Interviewer: The target is the MmcQ/YjbR family DNA-binding protein from a Chloroflexota bacterium.

Target sequence: MNRNDVADLCESLPGSWPDSPWGEDDLVYKLGNRNADGKGGKIFCFVGGGSTGSRPHAISLKADPAIVPALHQQYEAVTFPSYLNKSHWVAITLESDLPDDELEELIVDSYERILSSFSKKQQRLIRGAE

Starting binder, a 63-residue minibinder: MNYKDFSPEEKKILKKVYRLAKAKGNSLDEAEIMKEARRLGFKEDMDEDELLIVFGTLAKLLN

A model of the two together, with the target as the first chain:
């Protein structure tokens, strides 16, 4: 999966919306309502810049702290994020040794972990299509 | 708030806590970072996501 594949998967998740806190192509994907100034929500994926991003490209995901050490041990693709809490977030180098199906599972797990931090009413609204 | 909207004094405190978090190997959680910011005189509350965005800005400015 490349950066565009990750962004496409994130965008397909119910209630997911893009934001660019540091510029137009420096993407994050968020859940929850925007506040009045167009901010708010909670980030579940740092996708990063497409044309302005560093190489090799890496994304960042929230993960279960119980599995984070095992992910680091198993995959070279799994690295420490530059400024995010290293117990709760992982950086993932794209197009490395992490299988695509496991990368997809980690993206969905990050989405579900952030979703679970909302009230049950808000979770229903975020899933929204019902 | 965006980082650019803080006062020079607030920006100084945010740079200090960013450097502290980096020096601790990014092991501090949001609550620990904000506790240190308040100890240094920072007045605003930020949730985790606001702090992450501020730190993303600082990572770009200080690299």
């Amino acid at each position: 999966m490349n950066r565009n594949d990750v962004a496409d998967l994130c965008e397909s998740l119910p209630g997911s919306w893009p934001d660019s806190p540091w510029g137009e192509d420096d993407l994050v994907y968020k859940l929850g309502n925007r506040n009045a100034d167009g901010k708010g929500g909670k980030i579940f994926c740092f996708v990063g810049g497409g044309s302005t991003g560093s190489r090799p490209h890496a994304i960042s995901l929230k993960a279960d702290p119980a599995i984070v050490p095992a992910l680091h041990q198993q995959y070279e693709a799994v690295t420490f994020p530059s400024y995010l809490n290293k117990s709760h977030w992982v950086a993932i180098t794209l197009e490395s040794d992490l299988p695509d199906d496991e990368l997809e599972e980690l993206i969905v797990d990050s989405y579900e972990r952030i979703l679970s931090s909302f009230s049950k009413k808000q979770q229903r609204l975020i899933r929204g299509a019902e | 708030m965006n980082y650019k909207d803080f006062s020079p004094e607030e920006k100084k405190i945010l740079k200090k806590v960013y450097r502290l978090a980096k020096a601790k190997g990014n092991s501090l959680d949001e609550a620990e970072i904000m506790k240190e910011a308040r100890r240094l005189g920072f007045k605003e509350d930020m949730d985790e996501d606001e702090l992450l965005i501020v730190f993303g800005t600082l990572a770009k400015l200080l690299n």

Designer: Every structure and outcome discussed here is computed: the changes in binding are predictions, and none has been measured.

Interviewer: The first variant is Glu48Gln/Lys60Arg, both in the binder's helix 3. What is the predicted effect?

Designer: It is neutral, so the starting design stays the running best. Gln48 loses the salt bridge that Glu48 makes with target Lys62. Arg60 does what Lys60 does, lying against target Trp22 and pairing with target Asp26. Elsewhere, binder Ile53 gains packing on target Ile43, while binder Asp49 loses its hydrogen bond to that residue's backbone. Arginine probably substitutes well because it keeps the positive charge that Asp26 attracts.

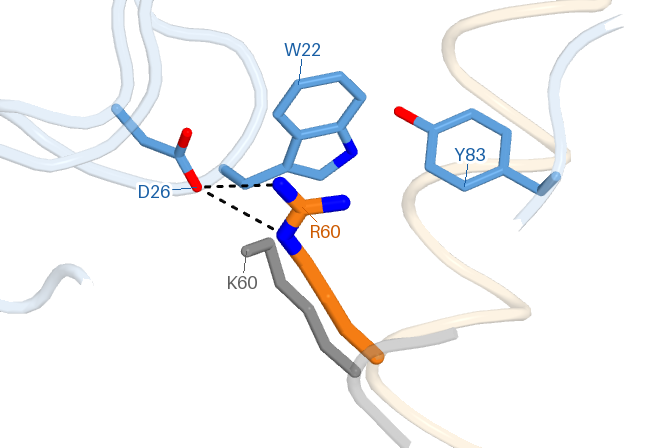
Lys60Arg with target residues Trp22, Asp26 and Tyr83; the old side chain is gray, the new one orange and the target blue. Here and below, any dashes link polar atoms that lie close in one sampled model; the text counts only contacts that most of the models share.

Interviewer: Next is Tyr18Ala, in helix 1 of the binder.

Designer: The predicted effect is strongly negative, and Tyr18 stays. That is striking for a residue that makes only slight contact with target Tyr83. The variant has no reliable predicted placement, so its new contacts can't be read. A likely reason is size: alanine removes a large aromatic ring and leaves little in its place.

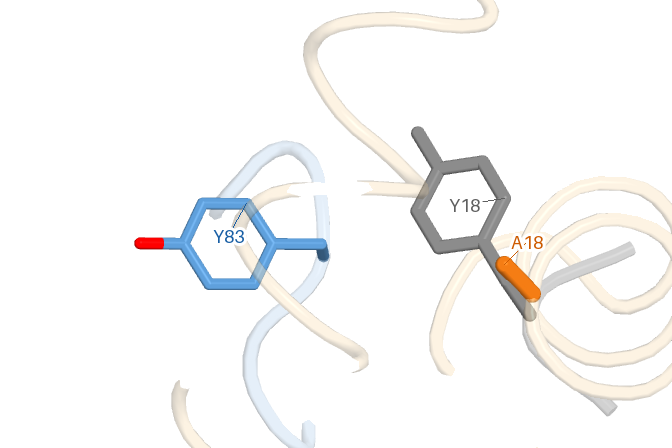
Tyr18Ala laid onto the earlier design's pose, with target residue Tyr83.

Interviewer: What about Thr57Lys, in helix 3?

Designer: Strongly negative again in prediction, so the substitution is dropped. In the running best, the Thr57 side chain hydrogen-bonds to target Trp22. With lysine, the model doesn't settle on a binding position. Lysine is longer and charged, which may be hard to fit where a small, neutral side chain sits beside an aromatic residue.

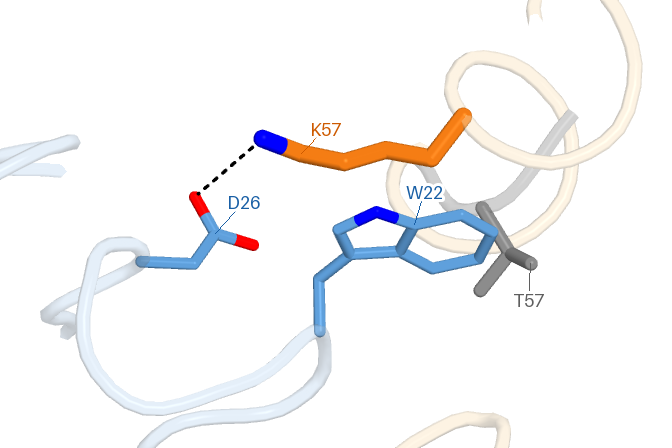
Thr57Lys with target residues Trp22 and Asp26.

Interviewer: And Phe55Leu, also in helix 3?

Designer: The predicted effect is strongly negative, and Phe55 is kept. Its ring packs on target Tyr83, one aromatic against another. Leucine is still greasy but has no ring, so the loss of aromatic contact is the probable cause. The variant's own contacts are too uncertain to confirm it.

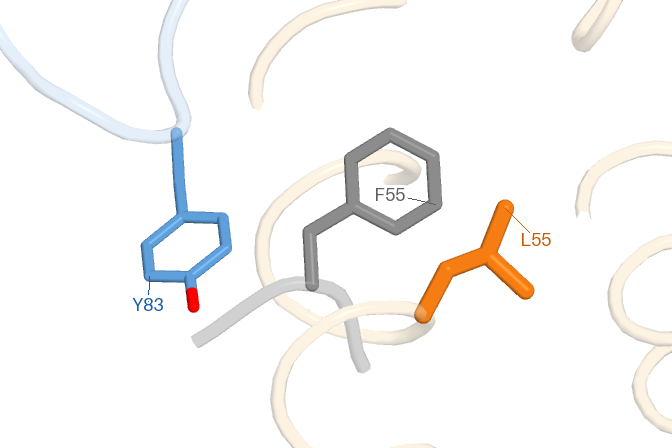
Phe55Leu with target residue Tyr83.

Interviewer: Asn2Glu/Gly56Thr comes next, one substitution in the N-terminal loop and one in helix 3.

Designer: Together they are predicted to be strongly negative, and neither is carried forward. Asn2 hydrogen-bonds to target Lys39, while Gly56 lightly touches target Trp22 and Tyr83. No dependable arrangement is predicted for the pair, and this variant can't say which substitution does the harm. Threonine's added bulk at a glycine is one plausible source.

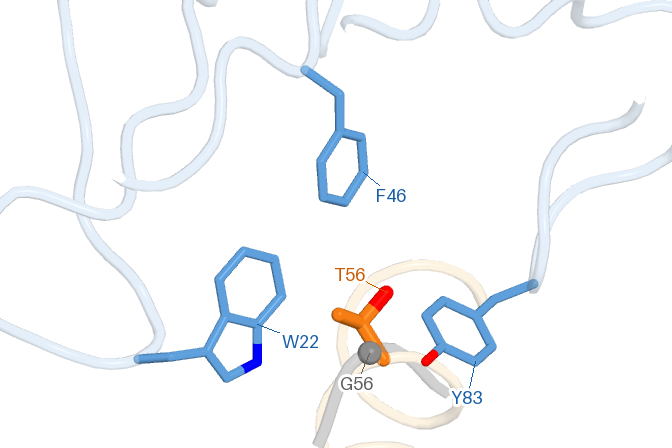
Gly56Thr with target residues Trp22, Phe46 and Tyr83.

Interviewer: Now Ile53Met, in helix 3.

Designer: This too is strongly negative in prediction, so Ile53 remains. Its side chain packs on target Pro21 and Trp22, and its backbone hydrogen-bonds to Trp22. Methionine is also nonpolar, so greasiness alone doesn't seem to be enough; its longer, unbranched shape may suit the spot less well. The predicted position is too unsure to show what replaces the old contacts.

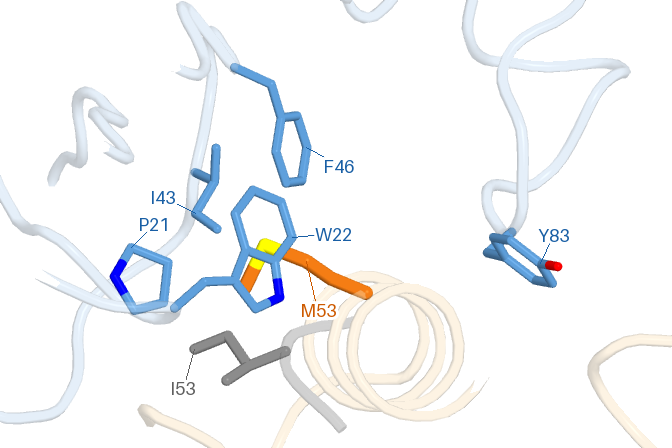
Ile53Met with target residues Pro21, Trp22, Ile43, Phe46 and Tyr83.

Interviewer: Same position, different chemistry: Ile53Glu?

Designer: The predicted effect is strongly negative here as well, and the running best is unchanged. Glutamate would put a negative charge where isoleucine meets proline and tryptophan, a poor match for a nonpolar contact. Again, no trustworthy pose emerges for the variant.

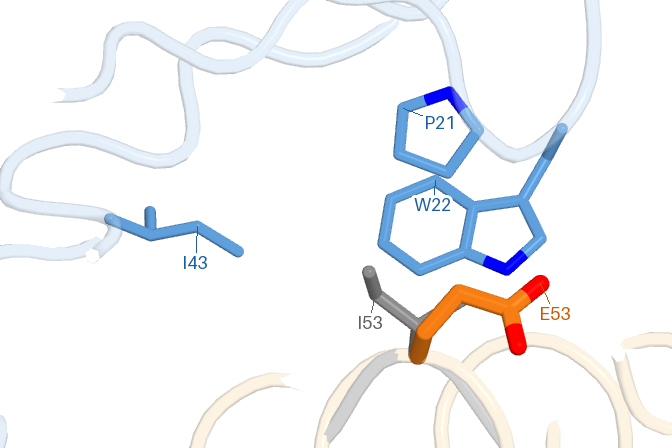
Ile53Glu laid onto the earlier design's pose, with target residues Pro21, Trp22 and Ile43.

Interviewer: Asp29Thr moves us to the loop after helix 1.

Designer: Here the predicted effect is positive, and Asp29Thr is carried forward as part of the new running best. Both the old and new side chains only brush target Asn85. Nearby, the backbone of binder Ser27 gains a hydrogen bond to Asn85, while the distant salt bridge between binder Glu48 and target Lys62 disappears. The extra bond may contribute, but the contacts don't fully account for the gain.

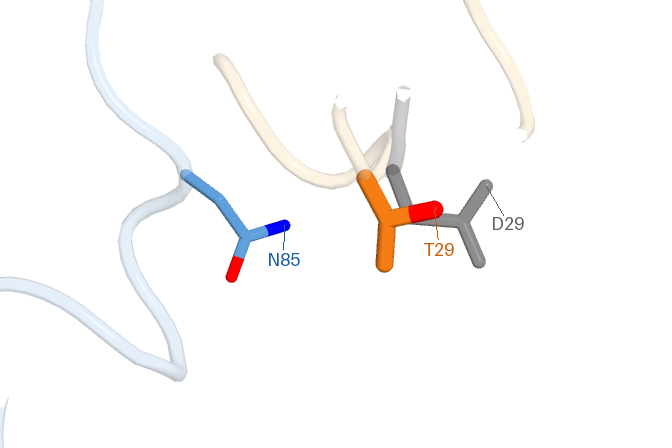
Asp29Thr with target residue Asn85.

Interviewer: With Thr29 in place, the next variant is Asp49Ile, in helix 3.

Designer: It is strongly negative in prediction, so Asp49 stays. That side chain packs on target Lys42 and hydrogen-bonds to the backbone of target Ile43. Isoleucine can offer neither the hydrogen bond nor a negative charge near the lysine, which is a reasonable explanation. The variant's pose is too uncertain to add more.

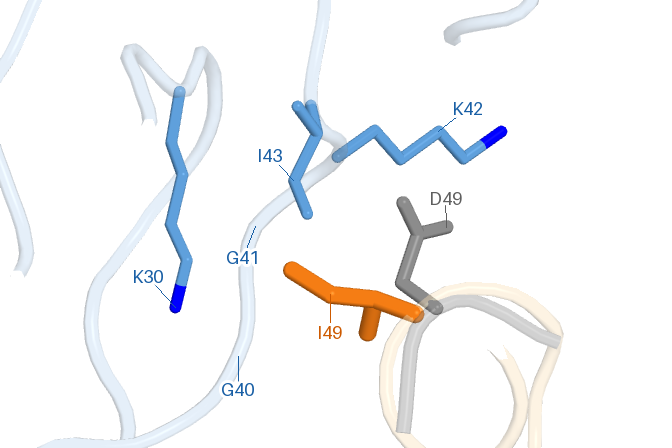
Asp49Ile with target residues Lys30, Gly40, Gly41, Lys42 and Ile43.

Interviewer: Then Tyr18Asn/Leu52Gln, in helices 1 and 3.

Designer: The predicted effect is strongly negative, and both substitutions are discarded. Tyr18 lightly touches target Tyr83; Leu52 packs on target Phe46 and Leu84. Both replacements are more polar, and a polar glutamine probably suits that greasy pair poorly. Still, the substitutions come together, and losing Tyr18 is already costly in the alanine variant, so Leu52Gln can't be blamed on its own.

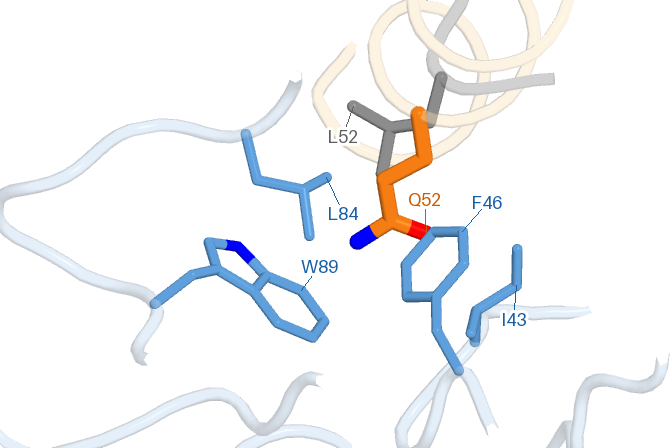
Leu52Gln with target residues Ile43, Phe46, Leu84 and Trp89.

Interviewer: Lys22Gln/Met46Ile pairs helix 1 with a loop.

Designer: This pair is predicted to be positive, and both substitutions join the running best. Gln22 keeps the hydrogen bond that Lys22 makes to the backbone of target Ser82, so the positive charge isn't needed for that contact. Residue 46 has no lasting contact with the target before or after. The contacts don't explain the improvement, and the credit can't be divided between the two.

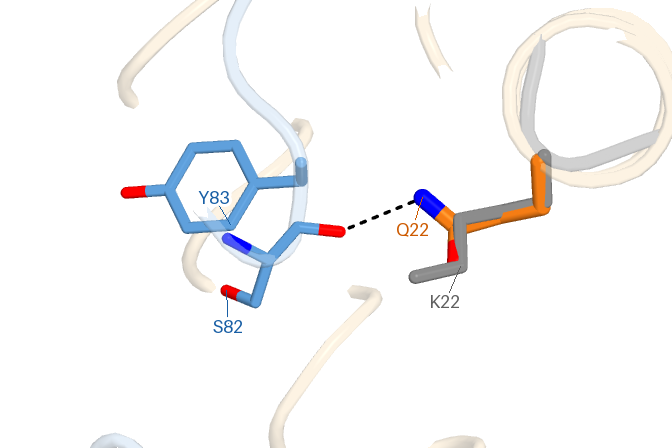
Lys22Gln with target residues Ser82 and Tyr83.

Interviewer: Back to the glycine in helix 3, this time alone: Gly56Glu?

Designer: The predicted effect is strongly negative, so Gly56 is retained. Yet Glu56 makes many contacts: it packs on target Trp22, Phe46, Gly50 and Tyr83, and hydrogen-bonds to Tyr83 and to the backbones of Gly50 and Ser51. Binder Tyr18, Gly25 and Glu30 also gain contacts, with target Tyr83, Lys86 and Trp89 respectively. In exchange, binder Gln22 loses its bond to Ser82, Ile53 its backbone bond to Trp22, and Ala59 its packing on Tyr83. The larger side chain probably displaces contacts that matter more than the ones it adds.

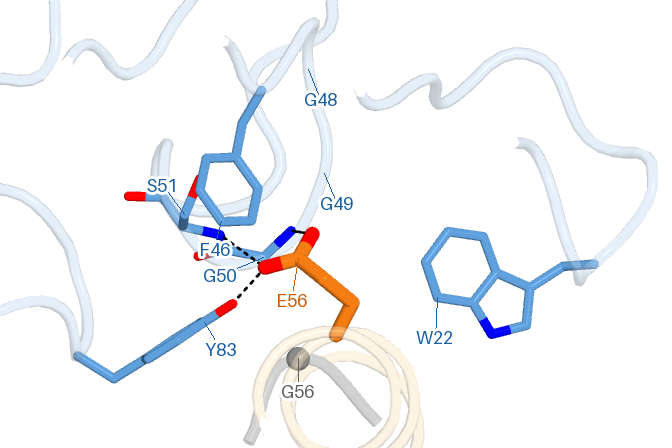
Gly56Glu with target residues Trp22, Phe46, Gly48, Gly49, Gly50, Ser51 and Tyr83.

Interviewer: Would a greasy side chain do better there? The variant is Thr29Leu/Gly56Leu.

Designer: No, the predicted effect is strongly negative, and the running best keeps Thr29 and Gly56. Leu29 packs on target His88, and Leu56 on target Trp22, Phe46 and Tyr83. Meanwhile, binder Gln22 and Asn26 lose their hydrogen bonds to the backbones of target Ser82 and Pro81, and Ile53 again loses its backbone bond to Trp22. Bulk at position 56 is the likelier problem, given the glutamate result, but Thr29Leu could share the blame.

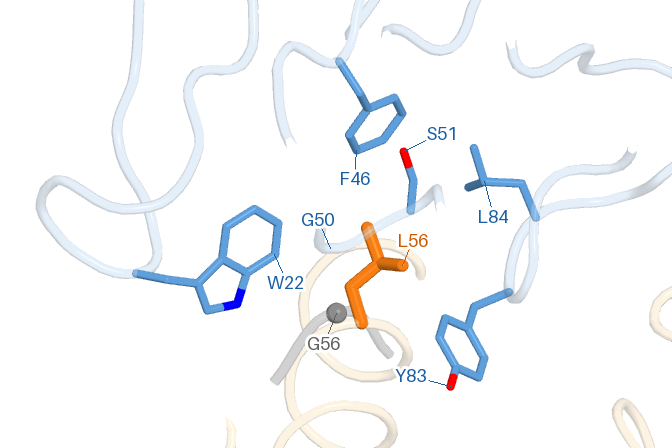
Gly56Leu with target residues Trp22, Phe46, Gly50, Ser51, Tyr83 and Leu84.

Interviewer: Leu28Glu is in the loop after helix 1.

Designer: It comes out negative in prediction, though less severely than many others, and Leu28 stays. The hydrogen bond to target Asn85 comes from residue 28's backbone, so it survives the change. What goes is binder Asn26's bond to the backbone of target Pro81. A charged side chain may disturb this loop, but that is only an inference.

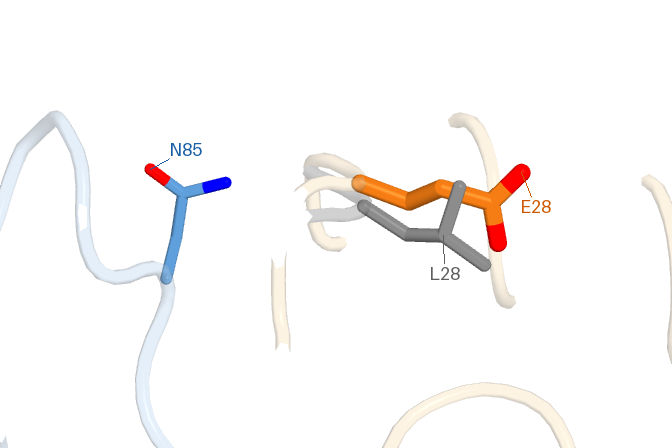
Leu28Glu with target residue Asn85.

Interviewer: Phe55Tyr keeps the ring. Does that help?

Designer: The predicted effect is still strongly negative, so phenylalanine holds its place. Tyr55 packs on target Tyr83 just as Phe55 does, and no contact is seen to be lost. The contacts therefore don't explain the result. The added polar hydroxyl is the only chemical difference, and it may be poorly tolerated here.

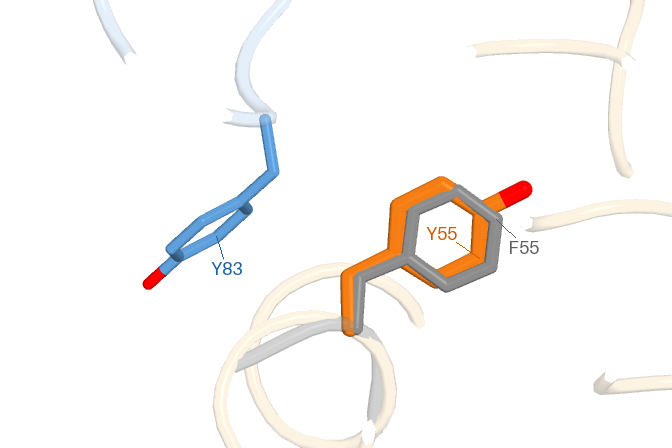
Phe55Tyr with target residue Tyr83.

Interviewer: And Leu28Thr, smaller and uncharged?

Designer: Strongly negative in prediction, worse than a plain setback, and not carried forward. The backbone bond to target Asn85 again persists. Around it, binder Gln22 loses its bond to Ser82, and Asn26 loses its bonds to Pro81 and to the backbone of Lys86, gaining only packing on Lys86. Since glutamate and threonine are both more polar than leucine, a nonpolar side chain may help hold this loop in place.

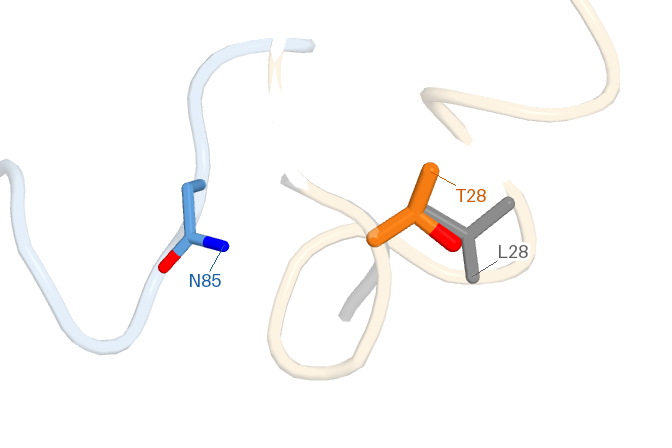
Leu28Thr with target residue Asn85.

Interviewer: Ala21Gln is in helix 1.

Designer: The predicted effect is positive, and Gln21 enters the running best. Ala21 has no lasting contact with the target, whereas the Gln21 side chain hydrogen-bonds to the backbone of target Tyr83. The backbone of binder Leu52 also gains a bond to Tyr83. A polar side chain long enough to reach the target is the likely advantage.

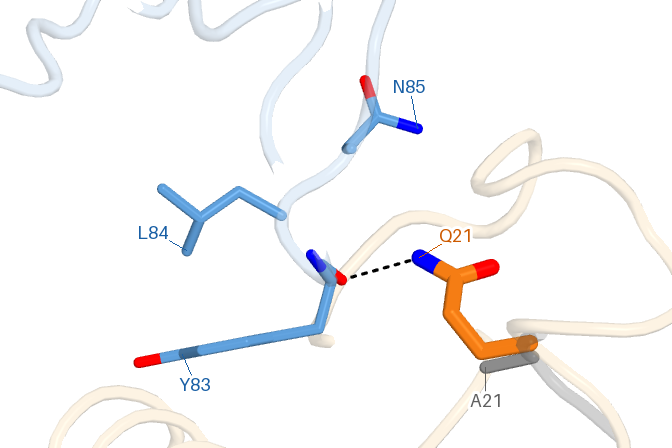
Ala21Gln with target residues Tyr83, Leu84 and Asn85.

Interviewer: Then there is Asn26Gly, in the loop after helix 1.

Designer: It is strongly negative in prediction, so Asn26 remains. Its side chain hydrogen-bonds to the backbones of target Pro81 and Ser82 and packs on Tyr83; glycine has no side chain to do either. The backbone pairing with Lys86 persists, and a backbone bond to Asn85 appears, but the bonds from binder Gln21 and Leu52 to Tyr83 vanish. Losing the side chain's contacts probably outweighs what remains.

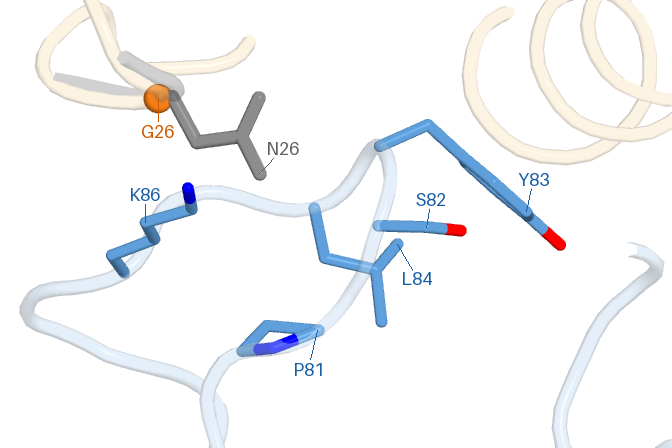
Asn26Gly with target residues Pro81, Ser82, Tyr83, Leu84 and Lys86.

Interviewer: So which design is the overall best?

Designer: It is the one carrying Ala21Gln, Lys22Gln, Asp29Thr and Met46Ile, with a large positive predicted effect relative to the start.

Final design: MNYKDFSPEEKKILKKVYRLQQAKGNSLTEAEIMKEARRLGFKEDIDEDELLIVFGTLAKLLN

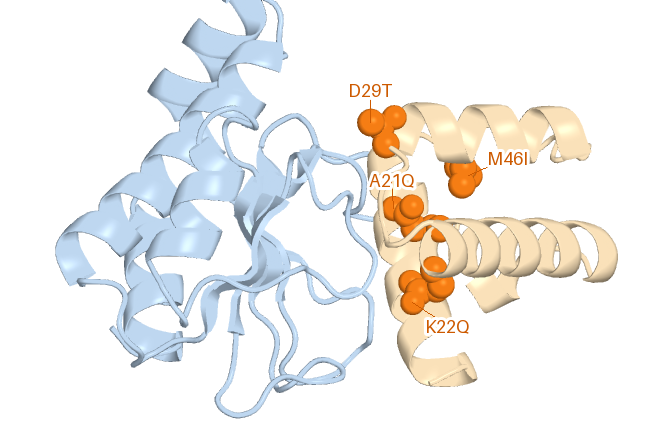
The whole final complex, with the target pale blue, the binder pale orange and the side chains that differ from the start as orange spheres.

Interviewer: What does this target want from a binder?

Designer: The predictions favor two cooperating surfaces. From helix 1 and the loop after it, polar, uncharged side chains reach the target backbone at Pro81 to Tyr83: Gln21, Gln22 and Asn26. Leu28 is best left nonpolar, and Tyr18 shouldn't be cut down to alanine. Threonine is favored over aspartate at position 29.

On helix 3, Ile53 meets Pro21 and Trp22, and neither methionine nor glutamate replaces it. Phe55 faces Tyr83, where leucine and even tyrosine fare badly. Leu52 probably needs to stay greasy against Phe46 and Leu84, though it is tested only alongside a change at Tyr18. Asp49 suits Lys42 and the Ile43 backbone, Thr57 is preferred to lysine, and a positive charge at position 60 suits Asp26.

Avoid side chains at Gly56: glutamate fails alone, and threonine and leucine fail in pairs. More contacts there don't mean better predicted binding. The salt bridge from Glu48 to Lys62 looks dispensable, since the design improves in prediction even as that bridge disappears.